The starting design was a 63-residue minibinder modelled against a GNAT family acetyltransferase from Lachnospiraceae, with its first strand paired to a target strand and its first helix lying across the target's N-terminal region. Every structure and every change in binding described here was computed by a predictive model, and none was measured.

Target sequence: MITDHNLPLNYIKKENLTGSYQGMRFMFTKEEEGLLVYIWPEPYCFEKTEDAKKTAKLFDFSEEGKLAAIDWMNEQYQARKSEWQSAVDY

Starting binder: GLHFPRGLWFVFKSKKSLKFYLKEMRKSAPNFEGLLIATREDKGRYYNFIFEDKKEWIEFLNQ

Predicted structure:
Amino acid sequence: MITDHNLPLNYIKKENLTGSYQGMRFMFTKEEEGLLVYIWPEPYCFEKTEDAKKTAKLFDFSEEGKLAAIDWMNEQYQARKSEWQSAVDY
Amino acid sequence: GLHFPRGLWFVFKSKKSLKFYLKEMRKSAPNFEGLLIATREDKGRYYNFIFEDKKEWIEFLNQ
Repeated sequence: MITDHNLPLNYIKKENLTGSYQGMRFMFTKEEEGLLVYIWPEPYCFEKTEDAKKTAKLFDFSEEGKLAAIDWMNEQYQARKSEWQSAVDY
Repeated sequence: GLHFPRGLWFVFKSKKSLKFYLKEMRKSAPNFEGLLIATREDKGRYYNFIFEDKKEWIEFLNQ
């Protein structure tokens, strides 16, 4: 599960923060004074993944917006679990 | 098939970026003692850093 401990906004305001949670890749970026979050299935990085596979949502660039983004990401993980689990399979 | 670290992991473009992340982590989560997995990208390749506890990633910061 993704938690707010691993997502410092002071980092994100200067550099994109990208990673993966159990087959769901993610990227946090500062865009238009907001927190723009992308998710897509493994195995490729943002630049090598087809745009059609990416889902994005904009949140406030604040601790409250970060918590909302985390809730959204965890919800997307559960709702689309087969997409993320298929990405880690052969 | 491709195998990735279990659970949550992060990708960084350089050692400098990883150290910046860890410095911010130390500020935002000063009591965090858990496992931290970080992946560094270098010239299109991914290199894993696995920190089993806080002692390990603090030691990395001091290098």

Binder Gly7, Trp9 and Val11 made backbone hydrogen bonds with target Gln22, Ser20 and Thr18, respectively. Between them, binder Leu8, Phe10 and Phe12 covered a largely hydrophobic target surface that included Leu7, Tyr11, Leu17, Tyr21 and Phe26. The binder's helix added contacts along the target from His5 to Leu17.

Step 1 combined F4T and F10Y, and predicted affinity was essentially unchanged. In a binder loop, Thr4 exchanged packing on target Glu42 and Pro43 for a hydrogen bond to Glu42. On the strand, Tyr10 gained a hydrogen bond to target Asn6 but lost Leu7. The polar gains may have balanced the lost packing, and the starting design remained the parent sequence.

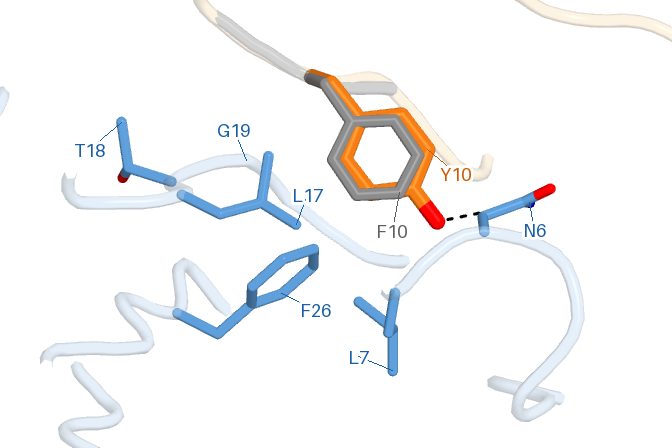
F10Y beside target Asn6, Leu7, Leu17 and Phe26, with the old side chain gray, the new one orange and target residues blue. Each close-up shows one of several predicted models, with close polar atoms joined by dashes; some don't hold up in repeat predictions, and the text doesn't count them.

Step 2 introduced F12D and E24M, and predicted affinity fell sharply. Binder Phe12 had rested against target Tyr11 and Leu17, while Glu24 in the helix had hydrogen-bonded to target Asn10. The variant could not be placed reliably and was discarded. Burying a carboxylate on a hydrophobic patch is a plausible cause, although the substitutions were not separated.

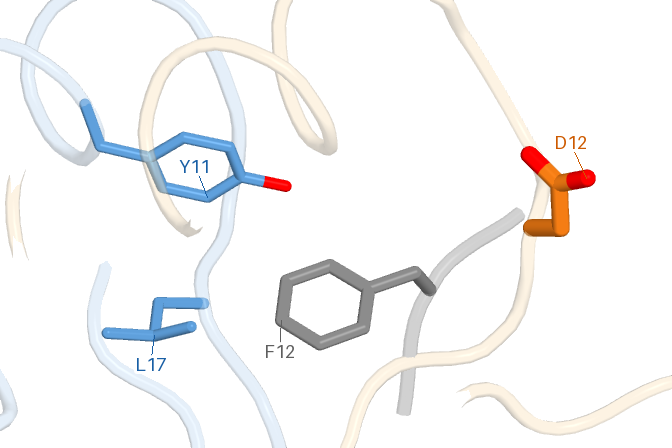
F12D laid onto the parent's pose, with target Tyr11 and Leu17.

With E24Y and Y46W in step 3, predicted affinity fell. Binder Tyr24 still lay against target Pro8, Asn10 and Tyr11 but made no hydrogen bond, and binder Ala29 lost target His5, suggesting that the bulky ring disturbed the seating of the helix. Position 46, on the third strand, only grazed the target before and after. Neither substitution was kept.

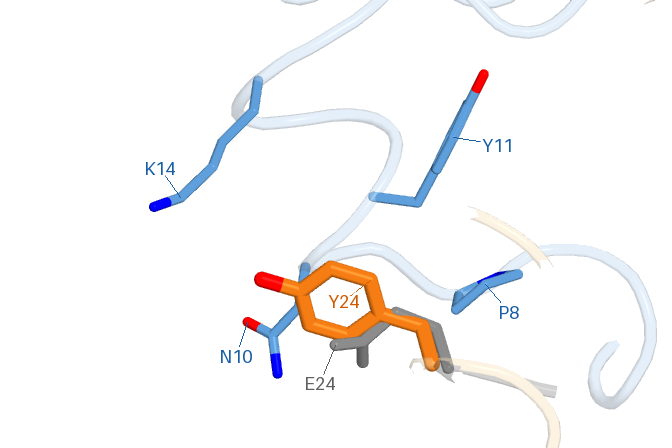
E24Y with target Pro8, Asn10, Tyr11 and Lys14.

In step 4, G7Y and Y21I brought a large fall in predicted affinity. Binder Tyr21 had reached from the helix to target Asn6, Pro8, Tyr11 and Leu17, hydrogen-bonding to the Asn6 backbone. Isoleucine lacks both that reach and the hydroxyl, and replacing Gly7 may also have strained the loop paired with target Gln22. No dependable pose was available to test either idea, and the pair was dropped.

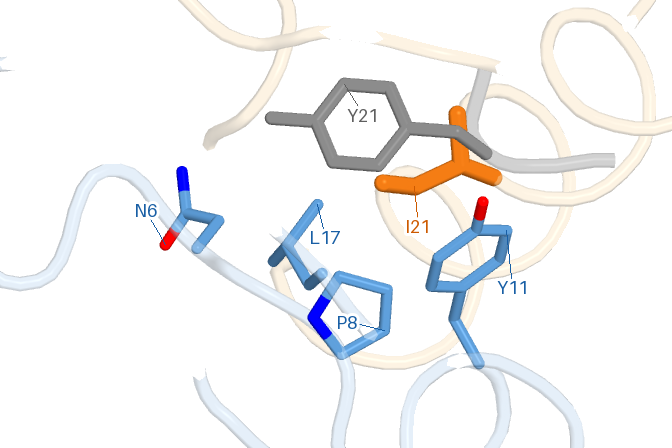
Y21I with target Asn6, Pro8, Tyr11 and Leu17.

Step 5, L35M, left predicted affinity about level. Neither side chain at this loop position touched the target consistently, and the loss of contact between binder Met25 and target His5 carried no evident cost. The parent sequence was retained.

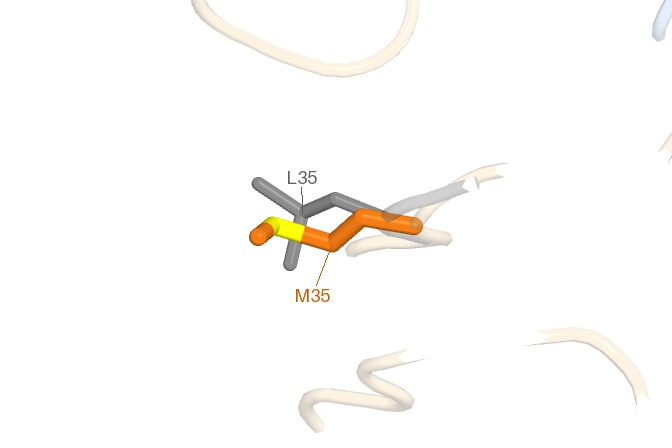
L35M, with no target residue near enough to be drawn.

Step 6 paired F4N with E24Y, and predicted affinity fell. Binder Asn4 gave up the packing on target Glu42 and Pro43, while Tyr24 touched only target Pro8 and Asn10, without a hydrogen bond. Binder Ala29 again lost target His5. The resemblance to step 3 cast suspicion on Tyr24 without isolating it, and the variant was set aside.

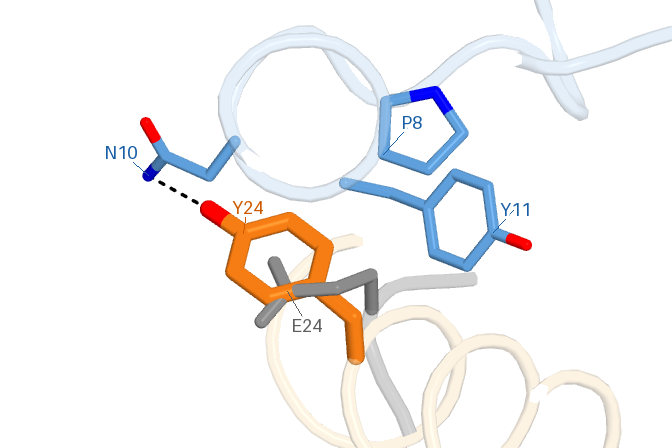
E24Y with target Pro8, Asn10 and Tyr11.

After F10E and F20H in step 7, predicted affinity fell steeply. Binder Phe10 had sat among target Asn6, Leu7, Leu17 and Phe26, and Phe20 in the helix had leaned on target Tyr11 and Lys14. No reliable complex emerged, and the parent sequence stood. A charge in the mostly nonpolar site around position 10 was probably costly, though the histidine may have contributed.

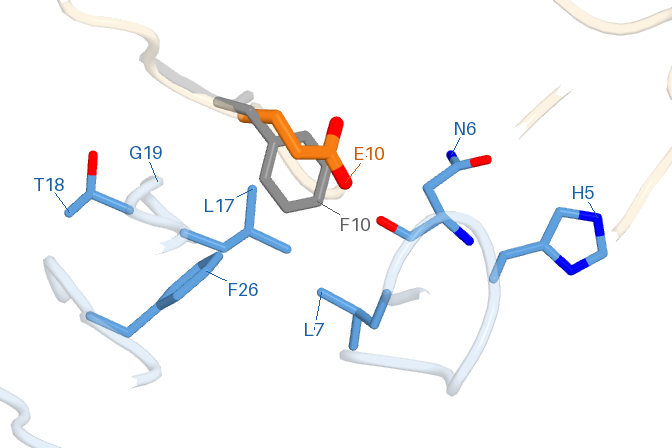
F10E among target Asn6, Leu7, Leu17 and Phe26.

Step 8 made the substitution G34S, and predicted affinity rose sharply. Neither residue at this loop position made a lasting contact with the target, so the effect appeared indirect. Elsewhere, binder Arg6 gained a backbone hydrogen bond with target Gln22 and packing on Val88, and binder Val11 settled against target Thr18. Binder Leu8 and Glu24 lost target Asn6 and Tyr11, respectively. Serine allows fewer backbone conformations than glycine and may have steadied a fold suited to longer strand pairing. This variant became the parent sequence.

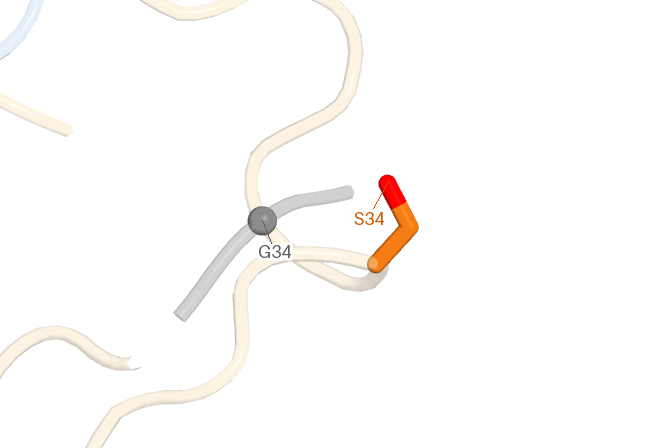
G34S, with the old binder laid onto the new pose and no target residue close enough to be drawn.

In step 9, L8G and I50Q lowered predicted affinity greatly. Binder Leu8 had nestled against target Ile2, Tyr21 and Phe26, whereas Gly8 merely brushed target Ser20 and Tyr21. The binder shifted, its Arg6 lost the new contacts, and its Glu52 lost a hydrogen bond to the backbone of target Met1. Removal of a hydrophobic anchor was the likelier cause, although Ile50, marginal at the interface, may have supported the fold from the third strand. Both substitutions were rejected.

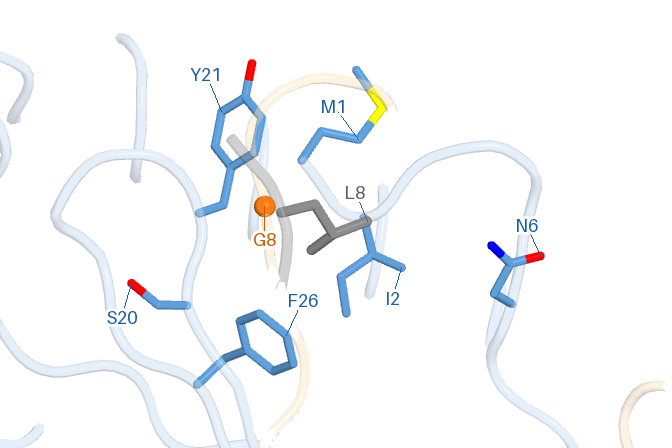
L8G with target Ile2, Ser20, Tyr21 and Phe26.

Step 10 tested W9Y with K13S, and predicted affinity fell a long way. Binder Trp9 had covered target Gly19, Ser20 and Arg25. Tyr9 kept the Ser20 contacts and hydrogen-bonded to target Glu42 but lost Gly19 and Arg25, and the backbone bond from binder Arg6 to target Gln22 disappeared. Loop residue Lys13 had only skimmed target Glu15, so losing the broad indole probably mattered more. The parent sequence was kept.

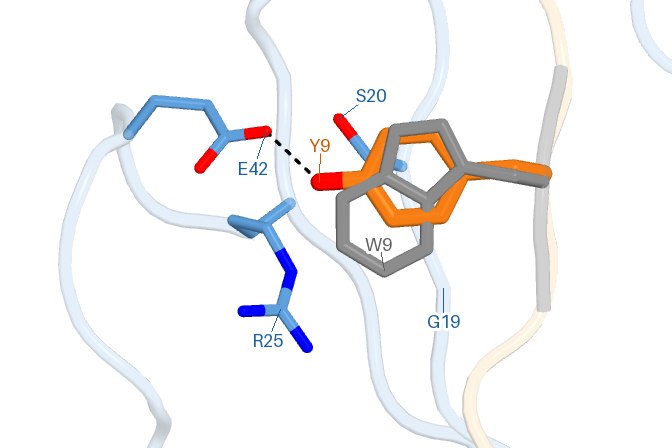
W9Y with target Gly19, Ser20, Arg25 and Glu42.

F20L and E24T, in step 11, made little difference to predicted affinity. Binder Leu20 held target Tyr11 but not Lys14, and binder Thr24 packed against target Pro8, Asn10 and Tyr11 without a hydrogen bond. The bond to Asn10 thus seemed dispensable here, which pointed to bulk as the earlier difficulty with Tyr24. The pair was not carried forward.

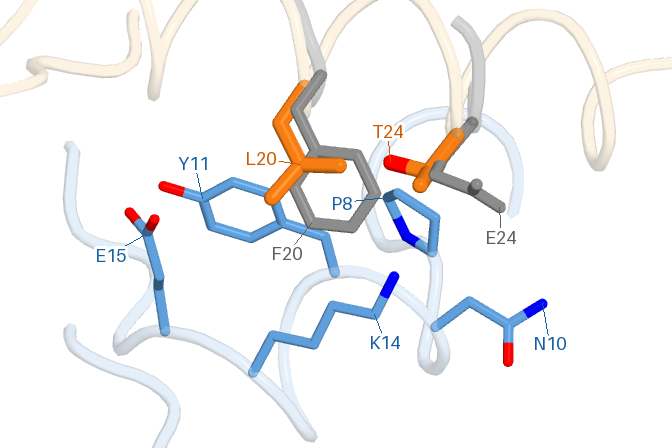
F20L and E24T with target Pro8, Asn10, Tyr11 and Lys14.

Step 12 introduced K19E and S28E, and predicted affinity rose. Binder Ser28, in the first helix, had hydrogen-bonded to the backbone of target His5. Glu28 instead lay against target His5 and Pro8 and formed a salt bridge with Lys66, which plausibly outweighed repulsion from nearby target Glu63. Position 19 in the same helix had no persistent contact, though an effect of its charge reversal could not be excluded. Both substitutions entered the parent sequence.

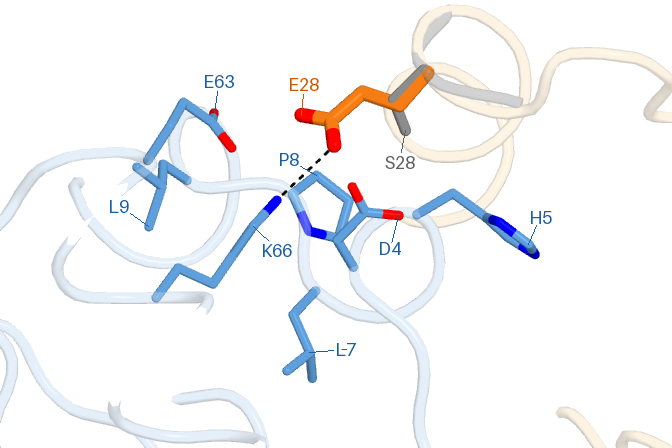
S28E with target His5, Pro8, Glu63 and Lys66.

With F12Y alone in step 13, predicted affinity fell. Binder Tyr12 met target Tyr11 and Leu17 as phenylalanine had, while binder Phe10 lost target Asn6. These contacts explained little, but a hydroxyl may be costly to bury at this nonpolar site. Phenylalanine was retained.

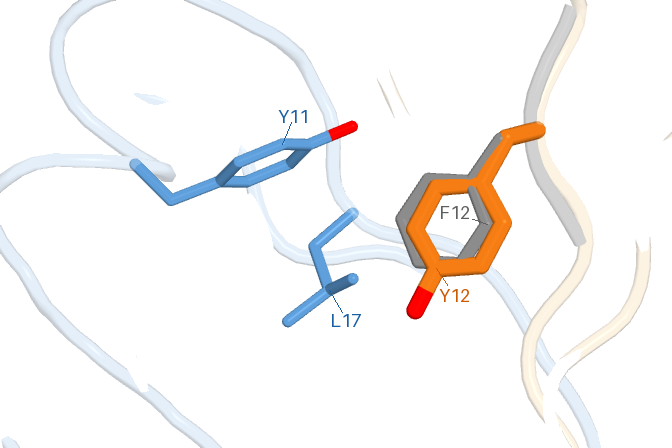
F12Y against target Tyr11 and Leu17.

Step 14, Y21F, lowered predicted affinity. The binder's ring still touched target Pro8, Tyr11 and Leu17 but lost both its packing on Asn6 and its hydrogen bond to that residue's backbone. A regained contact between binder Leu8 and target Asn6 did not compensate. Because only the hydroxyl was removed, its hydrogen bond probably mattered, and tyrosine stayed.

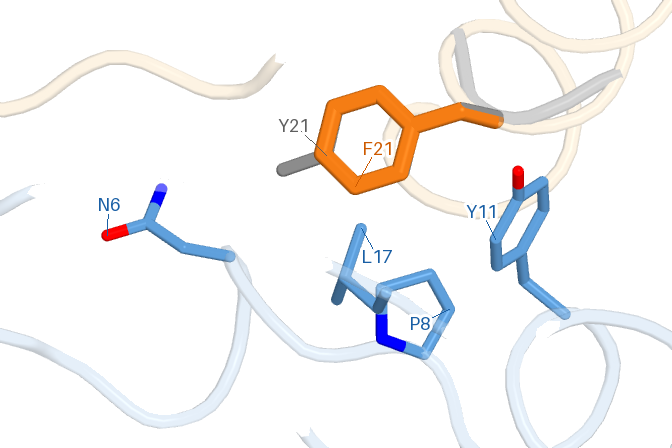
Y21F with target Asn6, Pro8, Tyr11 and Leu17.

In step 15, L8R caused a large fall in predicted affinity. Binder Arg8 kept target Tyr21 and Phe26 and hydrogen-bonded to the His5 backbone, but lost Ile2. The binder moved, and its Arg6 and Gly7 both lost their backbone bonds to target Gln22. Together with step 9, this suggested that the strand pairing depended on a well-fitting nonpolar side chain here. The substitution was discarded.

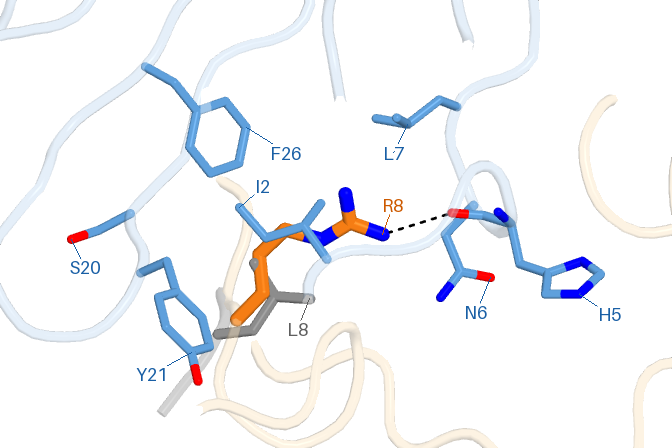
L8R with target Ile2, His5, Tyr21 and Phe26.

Step 16 combined S17Y and Y21I, and predicted affinity fell. In the helix, binder Tyr17 preserved serine's hydrogen bond to target Glu15 and added packing on Tyr11 and Glu15. Binder Ile21, however, lost target Leu17 and Asn6, including the hydrogen bond, and packing by binder Glu24 and Glu28 diminished. Given step 14, the loss of Tyr21 was the more probable cause, and neither substitution was adopted.

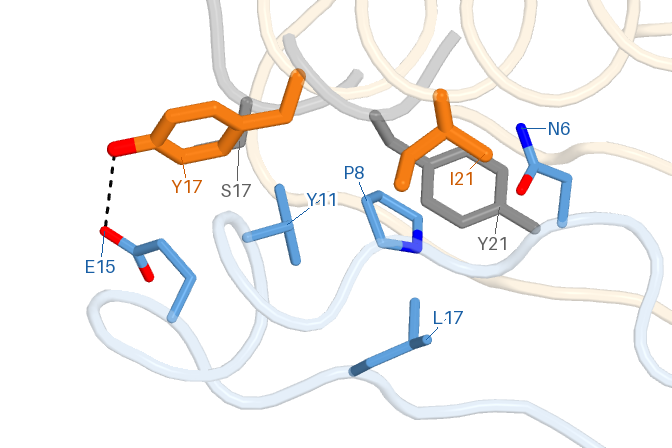
S17Y and Y21I with target Asn6, Pro8, Tyr11, Glu15 and Leu17.

The best design overall came from step 12 and carried K19E, S28E and G34S. Its interface was modelled with confidence, and its predicted affinity was far above that of the starting design.

Final binder: GLHFPRGLWFVFKSKKSLEFYLKEMRKEAPNFESLLIATREDKGRYYNFIFEDKKEWIEFLNQ

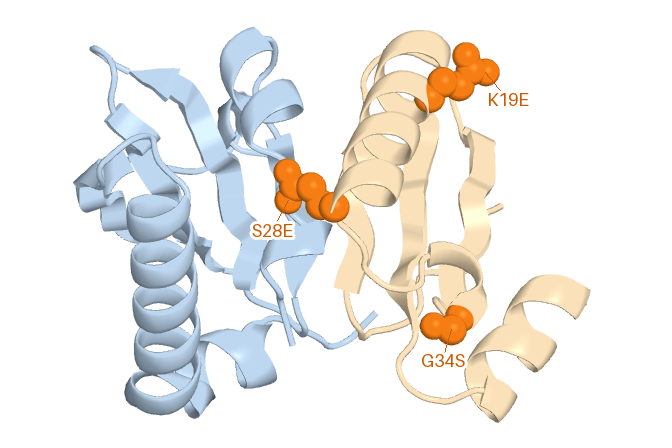
The final complex, with the target pale blue, the binder pale orange and side chains that differ from the start as orange spheres.

Overall, the predictions favored a binder strand and adjoining loop paired with the target from Thr18 to Gln22. That strand was best served by leucine at position 8 against target Ile2, Tyr21 and Phe26, probably tryptophan at 9 over target Arg25, an aromatic ring at 10, and phenylalanine at 12 against target Tyr11 and Leu17. In the helix, they favored tyrosine at 21 for the backbone of target Asn6, and glutamate at 28 near target Lys66, tested only alongside Glu19. Serine was strongly preferred to glycine at loop position 34, despite making no direct contact, while positions 4, 20, 24 and 35 tolerated some change. The predictions disfavored charged residues at 8, 10 or 12, glycine at 8, an added hydroxyl at 12, a missing hydroxyl at 21 and a bulky ring at 24, although several of these were seen only in paired substitutions.